The target is a cytokinin riboside 5'-monophosphate phosphoribohydrolase from Alphaproteobacteria. The site lies toward its C-terminus, spanning an acid-rich helix (D142 to D153), a strand (M166 to V168), another helix (K172 to L177) and nearby loops.

Target sequence: MDIKSLTIYCSSSNILDKKYYKLAREIGVFLSNQRITIIYGGGKVGLMGEISRSAIETGGKVIGVIPEFLNSKEIINYEISETIIVKDMSERKKKMYQLGDAFLILPGGSGTIEEATEIISWKLLNIHRKNIIIFNYCNFWDSLIKMYDEVKDENFANKNLQNICMNVETLKQFKILFQNEQN

Starting nanobody: QVQLVESGGGLAQAGGSLRLSCAASGRTIELYTMAWFRQPPGKEREFVAAGSASGSRTYYADSVKGRFTISRDNAKNTVYLQMNSLKPEDTAVYYCAARNGVPTDRPKSWDYWGQGTQVTVSS

Predicted structure:
């Protein structure tokens, strides 16, 4: 795919298995080398922190979006290219959606699930046609993917739901998505 | 997008072996979970085996577990089904399928299908 920006939804946890942080660093380096602007939640910890730091260290552009109630020294990453302060969580989600040409869903908790299901729902409603990438690293998102399979198979969504998301399991597969097959 | 063509079917005797191939074109199979389904005479299409896109996971129907092996060769863009210890009840049209998602035994969840290859196992 040929995009200028990618919105990333991911965990803010600092207590994950080291493999998740390694993946996050590799994604940050890759996207920066592709000249793709990273749009994310603006935090400095967890997978958010690893992606933003690795991208900045590689000379990439990173934009963070933070609601006012999370506007604190303990949360905000001041080392990124730009921080956008918004009124609330609703405006944060809207701004992150607007800035991204596509979406990447990395491992995360309930907030990541909320963000993912919202942009999937909007795509089902034809509000947007942006690509949605589910990075099913170490099978983390198996249950989410299977839940959407059930939604489709039981006809709670139209027949085109199965093309809503692009699933990858490895960094190599993720990189393939940015290759032009004609090149 | 992905075109799938099965080959390697034919006639076998009980206890024998066959190897099915599924050649893919249009896209690399590296992004796809690949599966084999079969349709016995007069029955619905049923799951046989699947392998995840990364190759890290394989799944088998109970009726073929220990006898059949799914494998892939990304360089040849091809998926295989090695069928050993064949039984008459393995007689079916075998279909290759692909999807971008987790492995599942539900035919409705698969996006791309081959035309099928006939396997016949005589007593």
């Amino acid at each position: 795919m040929d995009i200028k920006s990618l919105t990333i939804y991911c965990s803010s946890s600092n207590i994950l298995d080291k493999k998740y942080y390694k993946l996050a660093r590799e994604i940050g380096v890759f996207l920066s080398n592709q000249r793709i602007t990273i749009i994310y939640g603006g935090g400095k910890v967890g997978l958010m922190g690893e992606i933003s730091r690795s991208a900045i260290e590689t000379g990439g552009k990173v934009i963070g979006v933070i609601p006012e109630f999370l506007n604190s020294k303990e949360i905000i990453n001041y080392e990124i290219s730009e921080t956008i302060i918004v009124k609330d969580m609703s405006e944060r989600k809207k701004k992150m959606y607007q800035l991204g040409d596509a979406f990447l869903i990395l491992p995360g908790g309930s907030g990541t699930i909320e963000e993912a299901t919202e942009i999937i729902s909007w795509k089902l409603l034809n509000i947007h046609r942006k690509n949605i990438i589910i990075f099913n690293y170490c099978n983390f998102w198996d249950s989410l993917i299977k839940m959407y399979d059930e939604v489709k198979d039981e006809n709670f969504a139209n027949k085109n739901l199965q093309n809503i998301c692009m699933n990858v399991e490895t960094l190599k597969q993720f990189k393939i998505l940015f290759q032009n097959e004609q090149n | 997008q992905v075109q799938l063509v099965e080959s390697g079917g034919g006639l076998a005797q009980a206890g024998g072996s066959l190897r099915l191939s599924c050649a893919a074109s249009g896209r690399t199979i590296e992004l796809y979970t690949m599966a084999w389904f079969r349709q016995p005479p007069g029955k619905e299409r049923e799951f046989v085996a699947a392998g995840s896109a990364s190759g890290s996971r394989t799944y088998y129907a109970d009726s073929v577990k220990g006898r059949f092996t799914i494998s892939r060769d990304n360089a040849k863009n091809t998926v295989y089904l090695q069928m050993n210890s064949l039984k008459p009840e393995d007689t079916a049209v075998y279909y290759c399928a692909a999807r971008n998602g987790v492995p599942t035994d539900r035919p409705k969840s698969w996006d791309y299908w081959g035309q099928g290859t006939q396997v016949t196992v005589s007593s």

Numbering runs sequentially along each chain, with no antibody scheme. All structures and changes in binding are predicted, not measured. Replacements are made in the nanobody, and each mutant is compared with the template, the best design so far.

## Mutant 1: S52F and R57S

In CDR2, S52 grazes the target's E169, while R57 hydrogen-bonds to N139 and forms a salt bridge with D142. Is the S52F/R57S mutant predicted to be a weaker or stronger partner?

Much weaker, it appears, and no reliable binding pose emerges. Serine lacks arginine's reach and charge, and phenylalanine may crowd the loop, but either could be responsible.

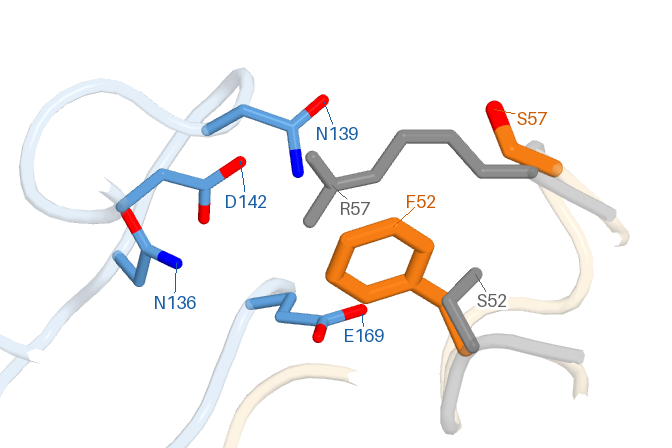
R57S and S52F near target N139, D142 and E169, with old side chains gray, new ones orange and target residues blue. Each close-up shows one of several predicted models, with close polar atoms joined by dashes; only those that persist from model to model count as bonds in the text.

## Mutant 2: S56G and R99L

S56 in CDR2 brushes target E169, and R99 in CDR3 pairs with D149. Does S56G with R99L lose predicted affinity?

Yes, a great deal. G56 makes no lasting contact, and L99 rests against Q162. Losing the positive partner for D149 is a likely cause, though glycine may also loosen CDR2.

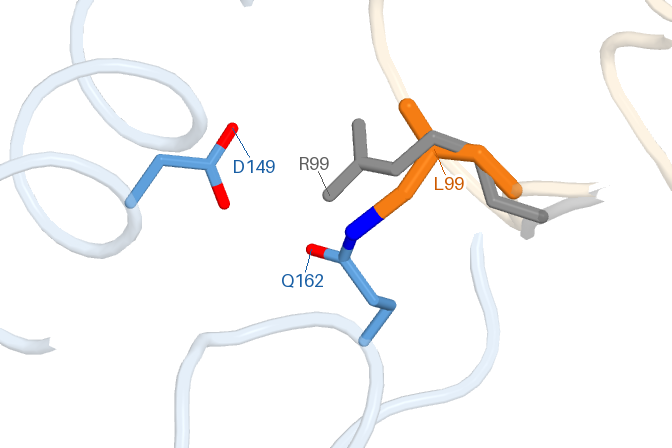
R99L with target D149 and Q162.

## Mutant 3: L31T and V102K

L31 in CDR1 lies against target Q173, I176 and L177, and V102 in CDR3 against D142, I145 and K146. Quick check on L31T with V102K: predicted gain, loss or wash?

A large loss, with no dependable pose. Both replacements put polar groups where nonpolar side chains meet nonpolar surface, which probably suits neither patch.

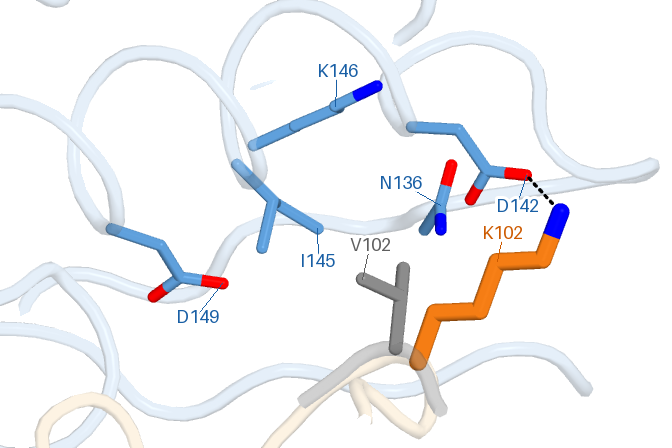
V102K near target D142, I145 and K146.

## Mutant 4: R106K and S109L

Both CDR3 residues engage target D153, R106 by a salt bridge and S109 by a hydrogen bond. Do R106K and S109L make a weaker or stronger modelled partner?

Stronger, it appears, and this mutant becomes the template. K106 keeps the bridge and also nestles against D153. L109 lies along D149 and K152, its backbone hydrogen-bonding to Q162. Leucine plausibly covers the carbon portions of those charged side chains, though lysine may share the credit.

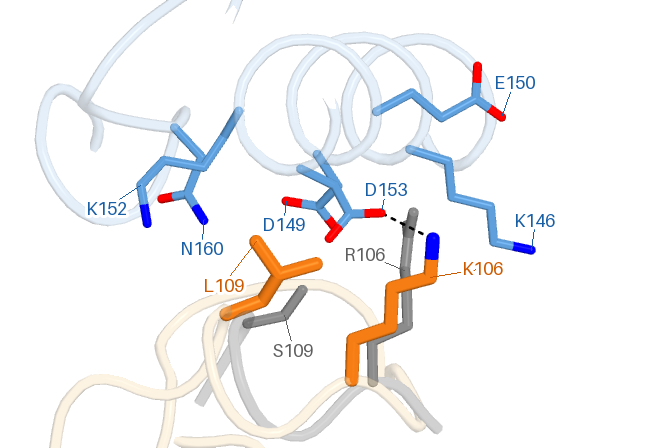
S109L and R106K near target D149, K152 and D153.

## Mutant 5: R27P and S54Y

R27 in CDR1 has no stable target contact, while S54 in CDR2 hydrogen-bonds to E169 through both backbone and side chain. Does R27P with S54Y cost predicted affinity?

Yes, heavily. P27 also stays off the target, and Y54 leans on T170 and Q173 instead of E169. The nanobody's R57 gains a bridge to E169, but its A53 loses a backbone hydrogen bond to Q173. Tyrosine may be too bulky here, and proline could distort CDR1.

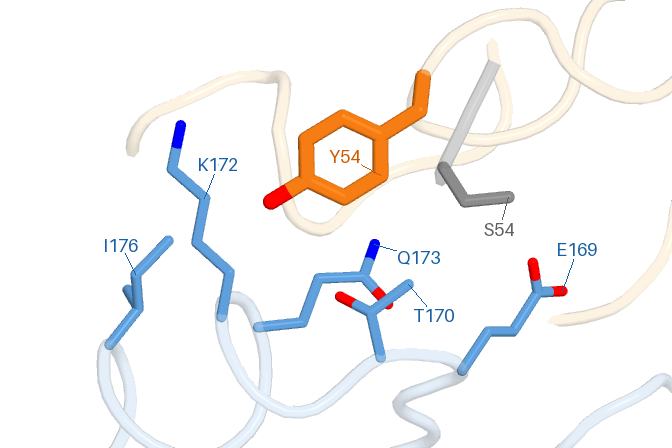
S54Y near target E169, T170 and Q173.

## Mutant 6: S54V and V102T

S54 holds target E169, and V102 sits on D142, I145 and K146. Is S54V with V102T a computed gain, loss or wash?

A loss. V54 contacts T170 without bonding to E169, and the nanobody's A53 again lets go of Q173. T102 only skims D142 and D149. Sizes change little, suggesting that polarity matters: a hydroxyl leaves a hydrogen-bonding position and enters a nonpolar one.

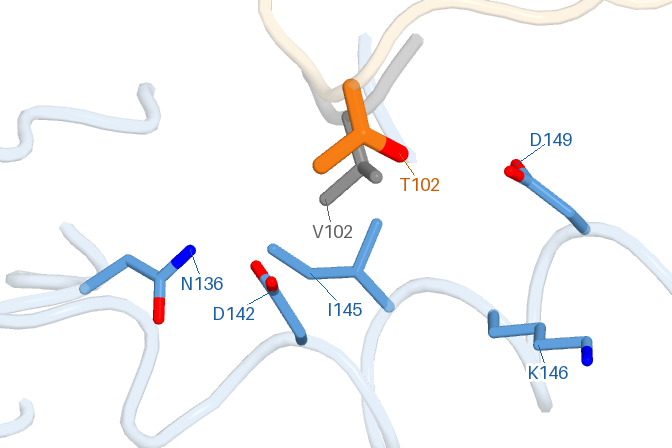
V102T near target D142, I145, K146 and D149.

## Mutant 7: R99L and D111N

In this template, R99 bridges to target D149 and, like D111 in CDR3, hydrogen-bonds to Q162. Is the R99L/D111N mutant expected to bind more weakly or more strongly?

More weakly. N111 preserves aspartate's contacts, whereas L99 loses D149 and hardly reaches Q162. That points toward the missing arginine, although removing the charge at 111 may also matter.

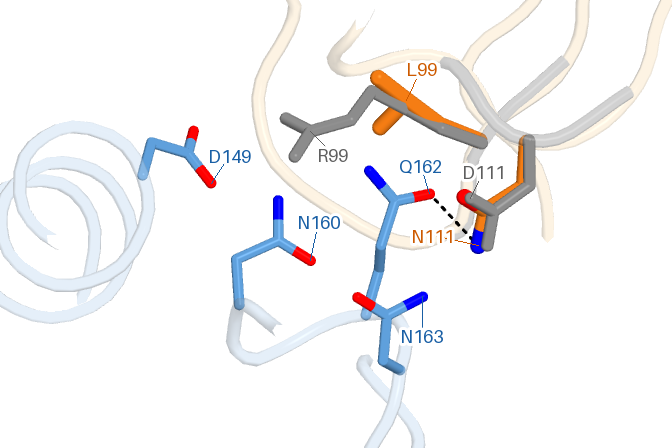
D111N and R99L near target D149 and Q162.

## Mutant 8: L109F and D111Q

L109 covers target D149 and K152, and both its backbone and D111 hydrogen-bond to Q162. Does L109F with D111Q give up predicted affinity?

Yes, it does. F109 keeps leucine's contacts and adds D153 and N160, while Q111 touches Q162 without the hydrogen bond. Glutamine may be too long to make that bond, and the ring's wider coverage, if helpful at all, does not compensate.

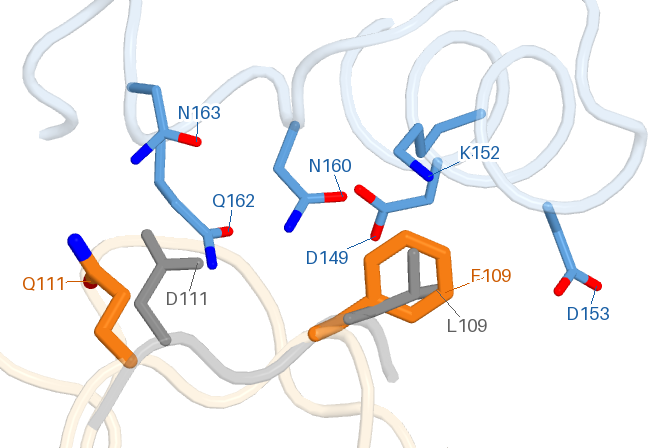
L109F and D111Q near target D149, K152, D153, N160 and Q162.

## Mutant 9: L31I and R57L

L31 rests on target Q173, I176 and L177, and R57 engages N139 and D142. What is the prediction for L31I with R57L: gain, loss or wash?

A large loss. I31 retains only Q173, and L57 just grazes N139. Isoleucine branches nearer the backbone than leucine, which may keep it from the nonpolar patch, and leucine cannot pair with D142.

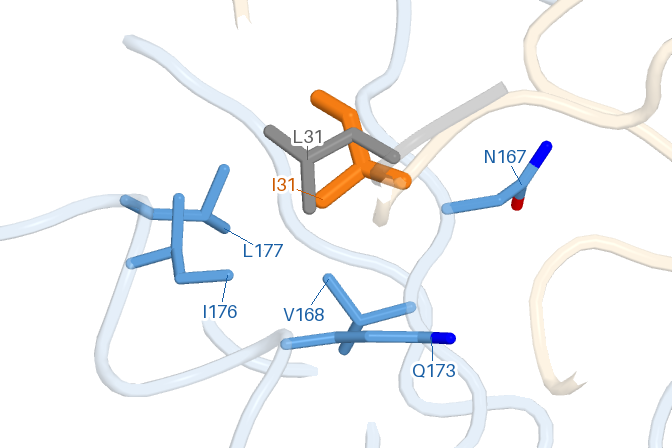
L31I near target Q173, I176 and L177.

## Mutant 10: R57P and K106E

R57 forms a salt bridge with target D142, and K106 with D153. Do R57P and K106E make a weaker or stronger predicted partner?

Far weaker, it appears. P57 has no persistent contact, E106 places a negative charge beside D153, and the nanobody's A53 loses its bond to Q173. Trading attraction for repulsion along this acidic helix probably explains much of the drop.

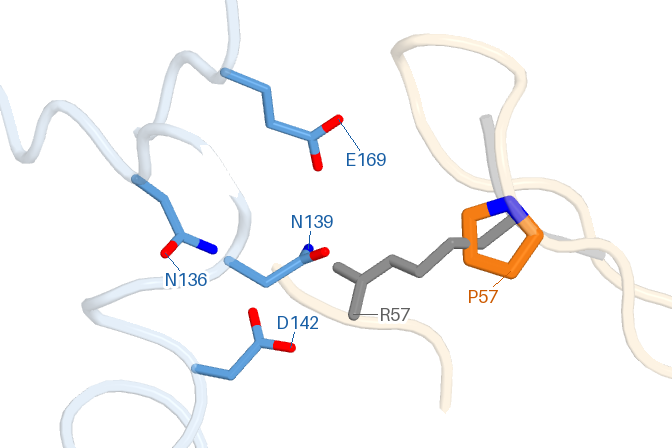
R57P near target N139 and D142.

## Mutant 11: A53G and G101S

A53 in CDR2 bonds to target Q173 through its backbone, and G101 in CDR3 lightly touches N167. Does A53G with G101S lose modelled affinity?

No, it gains affinity and becomes the template. S101 settles against Q162, and R57 adds a bridge to E169. Yet G53 scarcely touches Q173, S54 keeps only its side-chain bond to E169, and V102 slips off D142. These mixed changes do not clearly explain the gain.

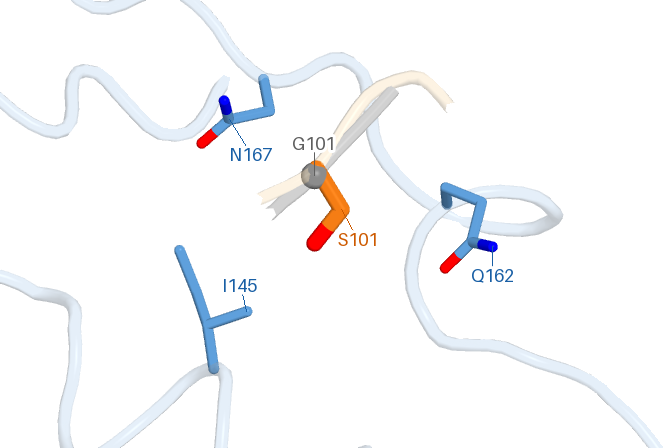
G101S near target I145, Q162 and N167.

## Mutant 12: L31P and S54F

L31 meets target Q173, I176 and L177, and S54 hydrogen-bonds to E169. Is L31P with S54F a gain, loss or wash in the prediction?

A large loss, and the pose is uncertain. Proline likely cannot fill leucine's place, while phenylalanine adds bulk and has no hydroxyl to offer E169.

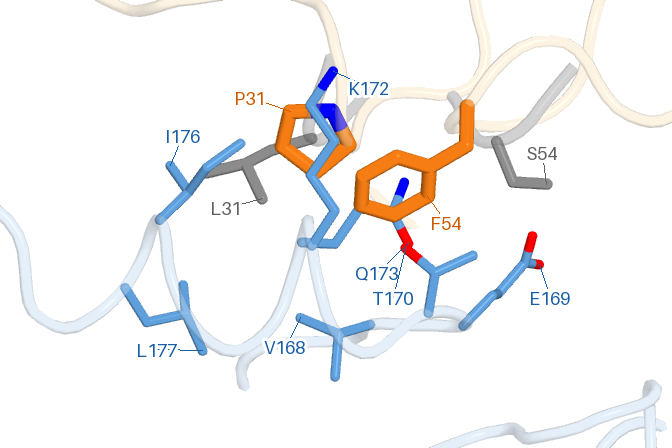
L31P and S54F laid onto the earlier design's pose, near target E169, Q173, I176 and L177.

## Mutant 13: V102I and W110Y

V102 now contacts target I145 and K146, while W110, also in CDR3, has no regular contact. Is the V102I/W110Y mutant a weaker or stronger computed partner?

Stronger, it appears, so it becomes the template. I102 keeps valine's contacts and regains D142, and R99 lies more closely against Q162. Isoleucine's extra carbon plausibly fills the patch while staying nonpolar. Y110 remains off the target but could help indirectly.

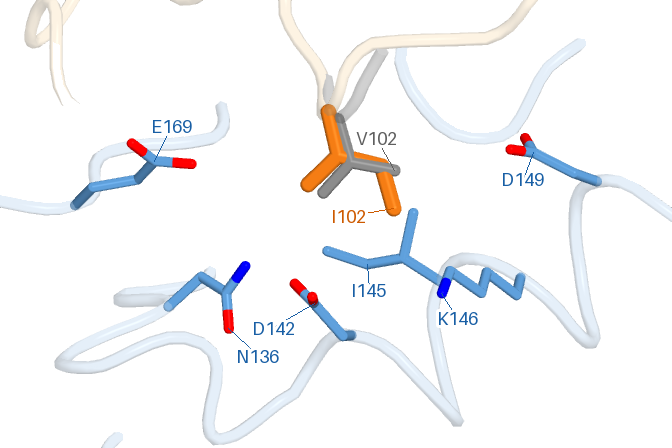
V102I near target D142, I145 and K146.

## Mutant 14: S54V and D111S

S54 bonds to target E169, and D111 now hydrogen-bonds to N160, Q162 and N163. Does S54V with D111S lose predicted affinity?

Yes, affinity is lost. V54 only brushes E169, T170 and Q173, and S111 retains just N163. The nanobody's N100 picks up M166, but R99 and S101 lose Q162. Serine seems too short to sustain this network, and valine again forfeits the E169 bond.

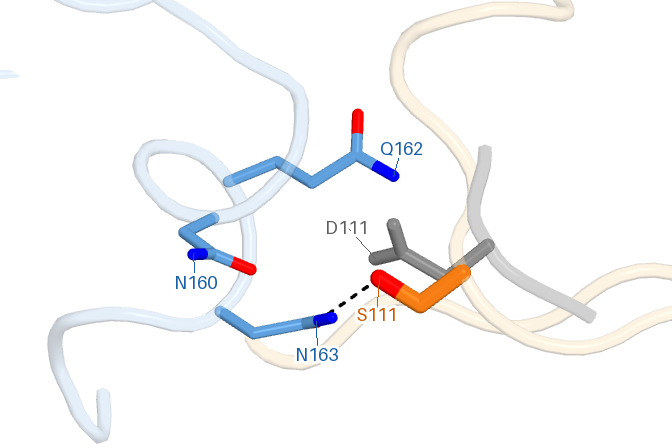
D111S with target N160, Q162 and N163.

## Mutant 15: R99Y and D111Q

R99 links target D149 and Q162, and D111 bonds to N160, Q162 and N163. Quick check on R99Y with D111Q: expected gain, loss or wash?

A large loss. Y99 offers D149 a hydrogen bond instead of a salt bridge, and both new residues touch Q162 without bonding to it. The nanobody's N100, S101 and L109 also lose packing, suggesting that the replaced pair helps seat much of CDR3.

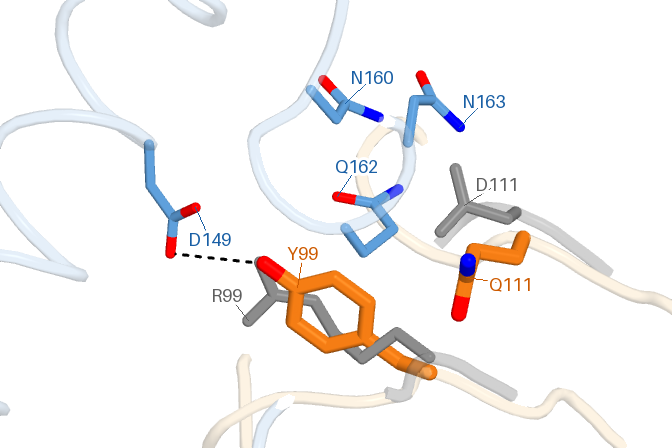
D111Q and R99Y near target D149, N160, Q162 and N163.

## What does this target want?

The best design is mutant 13, carrying A53G, G101S, V102I, R106K, S109L and W110Y. It is predicted to bind far better than the start, with a confidently modelled interface.

Final nanobody: QVQLVESGGGLAQAGGSLRLSCAASGRTIELYTMAWFRQPPGKEREFVAAGSGSGSRTYYADSVKGRFTISRDNAKNTVYLQMNSLKPEDTAVYYCAARNSIPTDKPKLYDYWGQGTQVTVSS

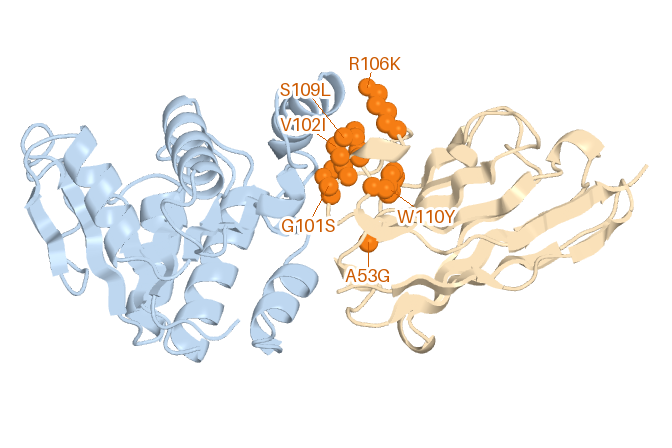
The final complex, with the target pale blue, the nanobody pale orange and side chains that differ from the start as orange spheres.

Replacements come in pairs, so individual preferences are inferences. The predictions favor positive side chains facing the acidic helix: nanobody R57 for target D142, R99 for D149 and K106 for D153. They favor aliphatic packing from L31 on I176 and L177, I102 on I145 and K146, and L109 on D149 and K152. Short polar residues suit the target's loops, with S54 at E169, S101 at Q162 and D111 among N160, Q162 and N163. The nanobody's E30, N100 and K108 also engage target K172, N167 and D153, respectively, but are never varied.

The predictions argue against removing the arginines at 57 and 99, placing an acid at 106, making 102 polar, or putting valine or a ring at 54. Even close substitutes for L31 and D111 appear only in mutants predicted to bind more weakly.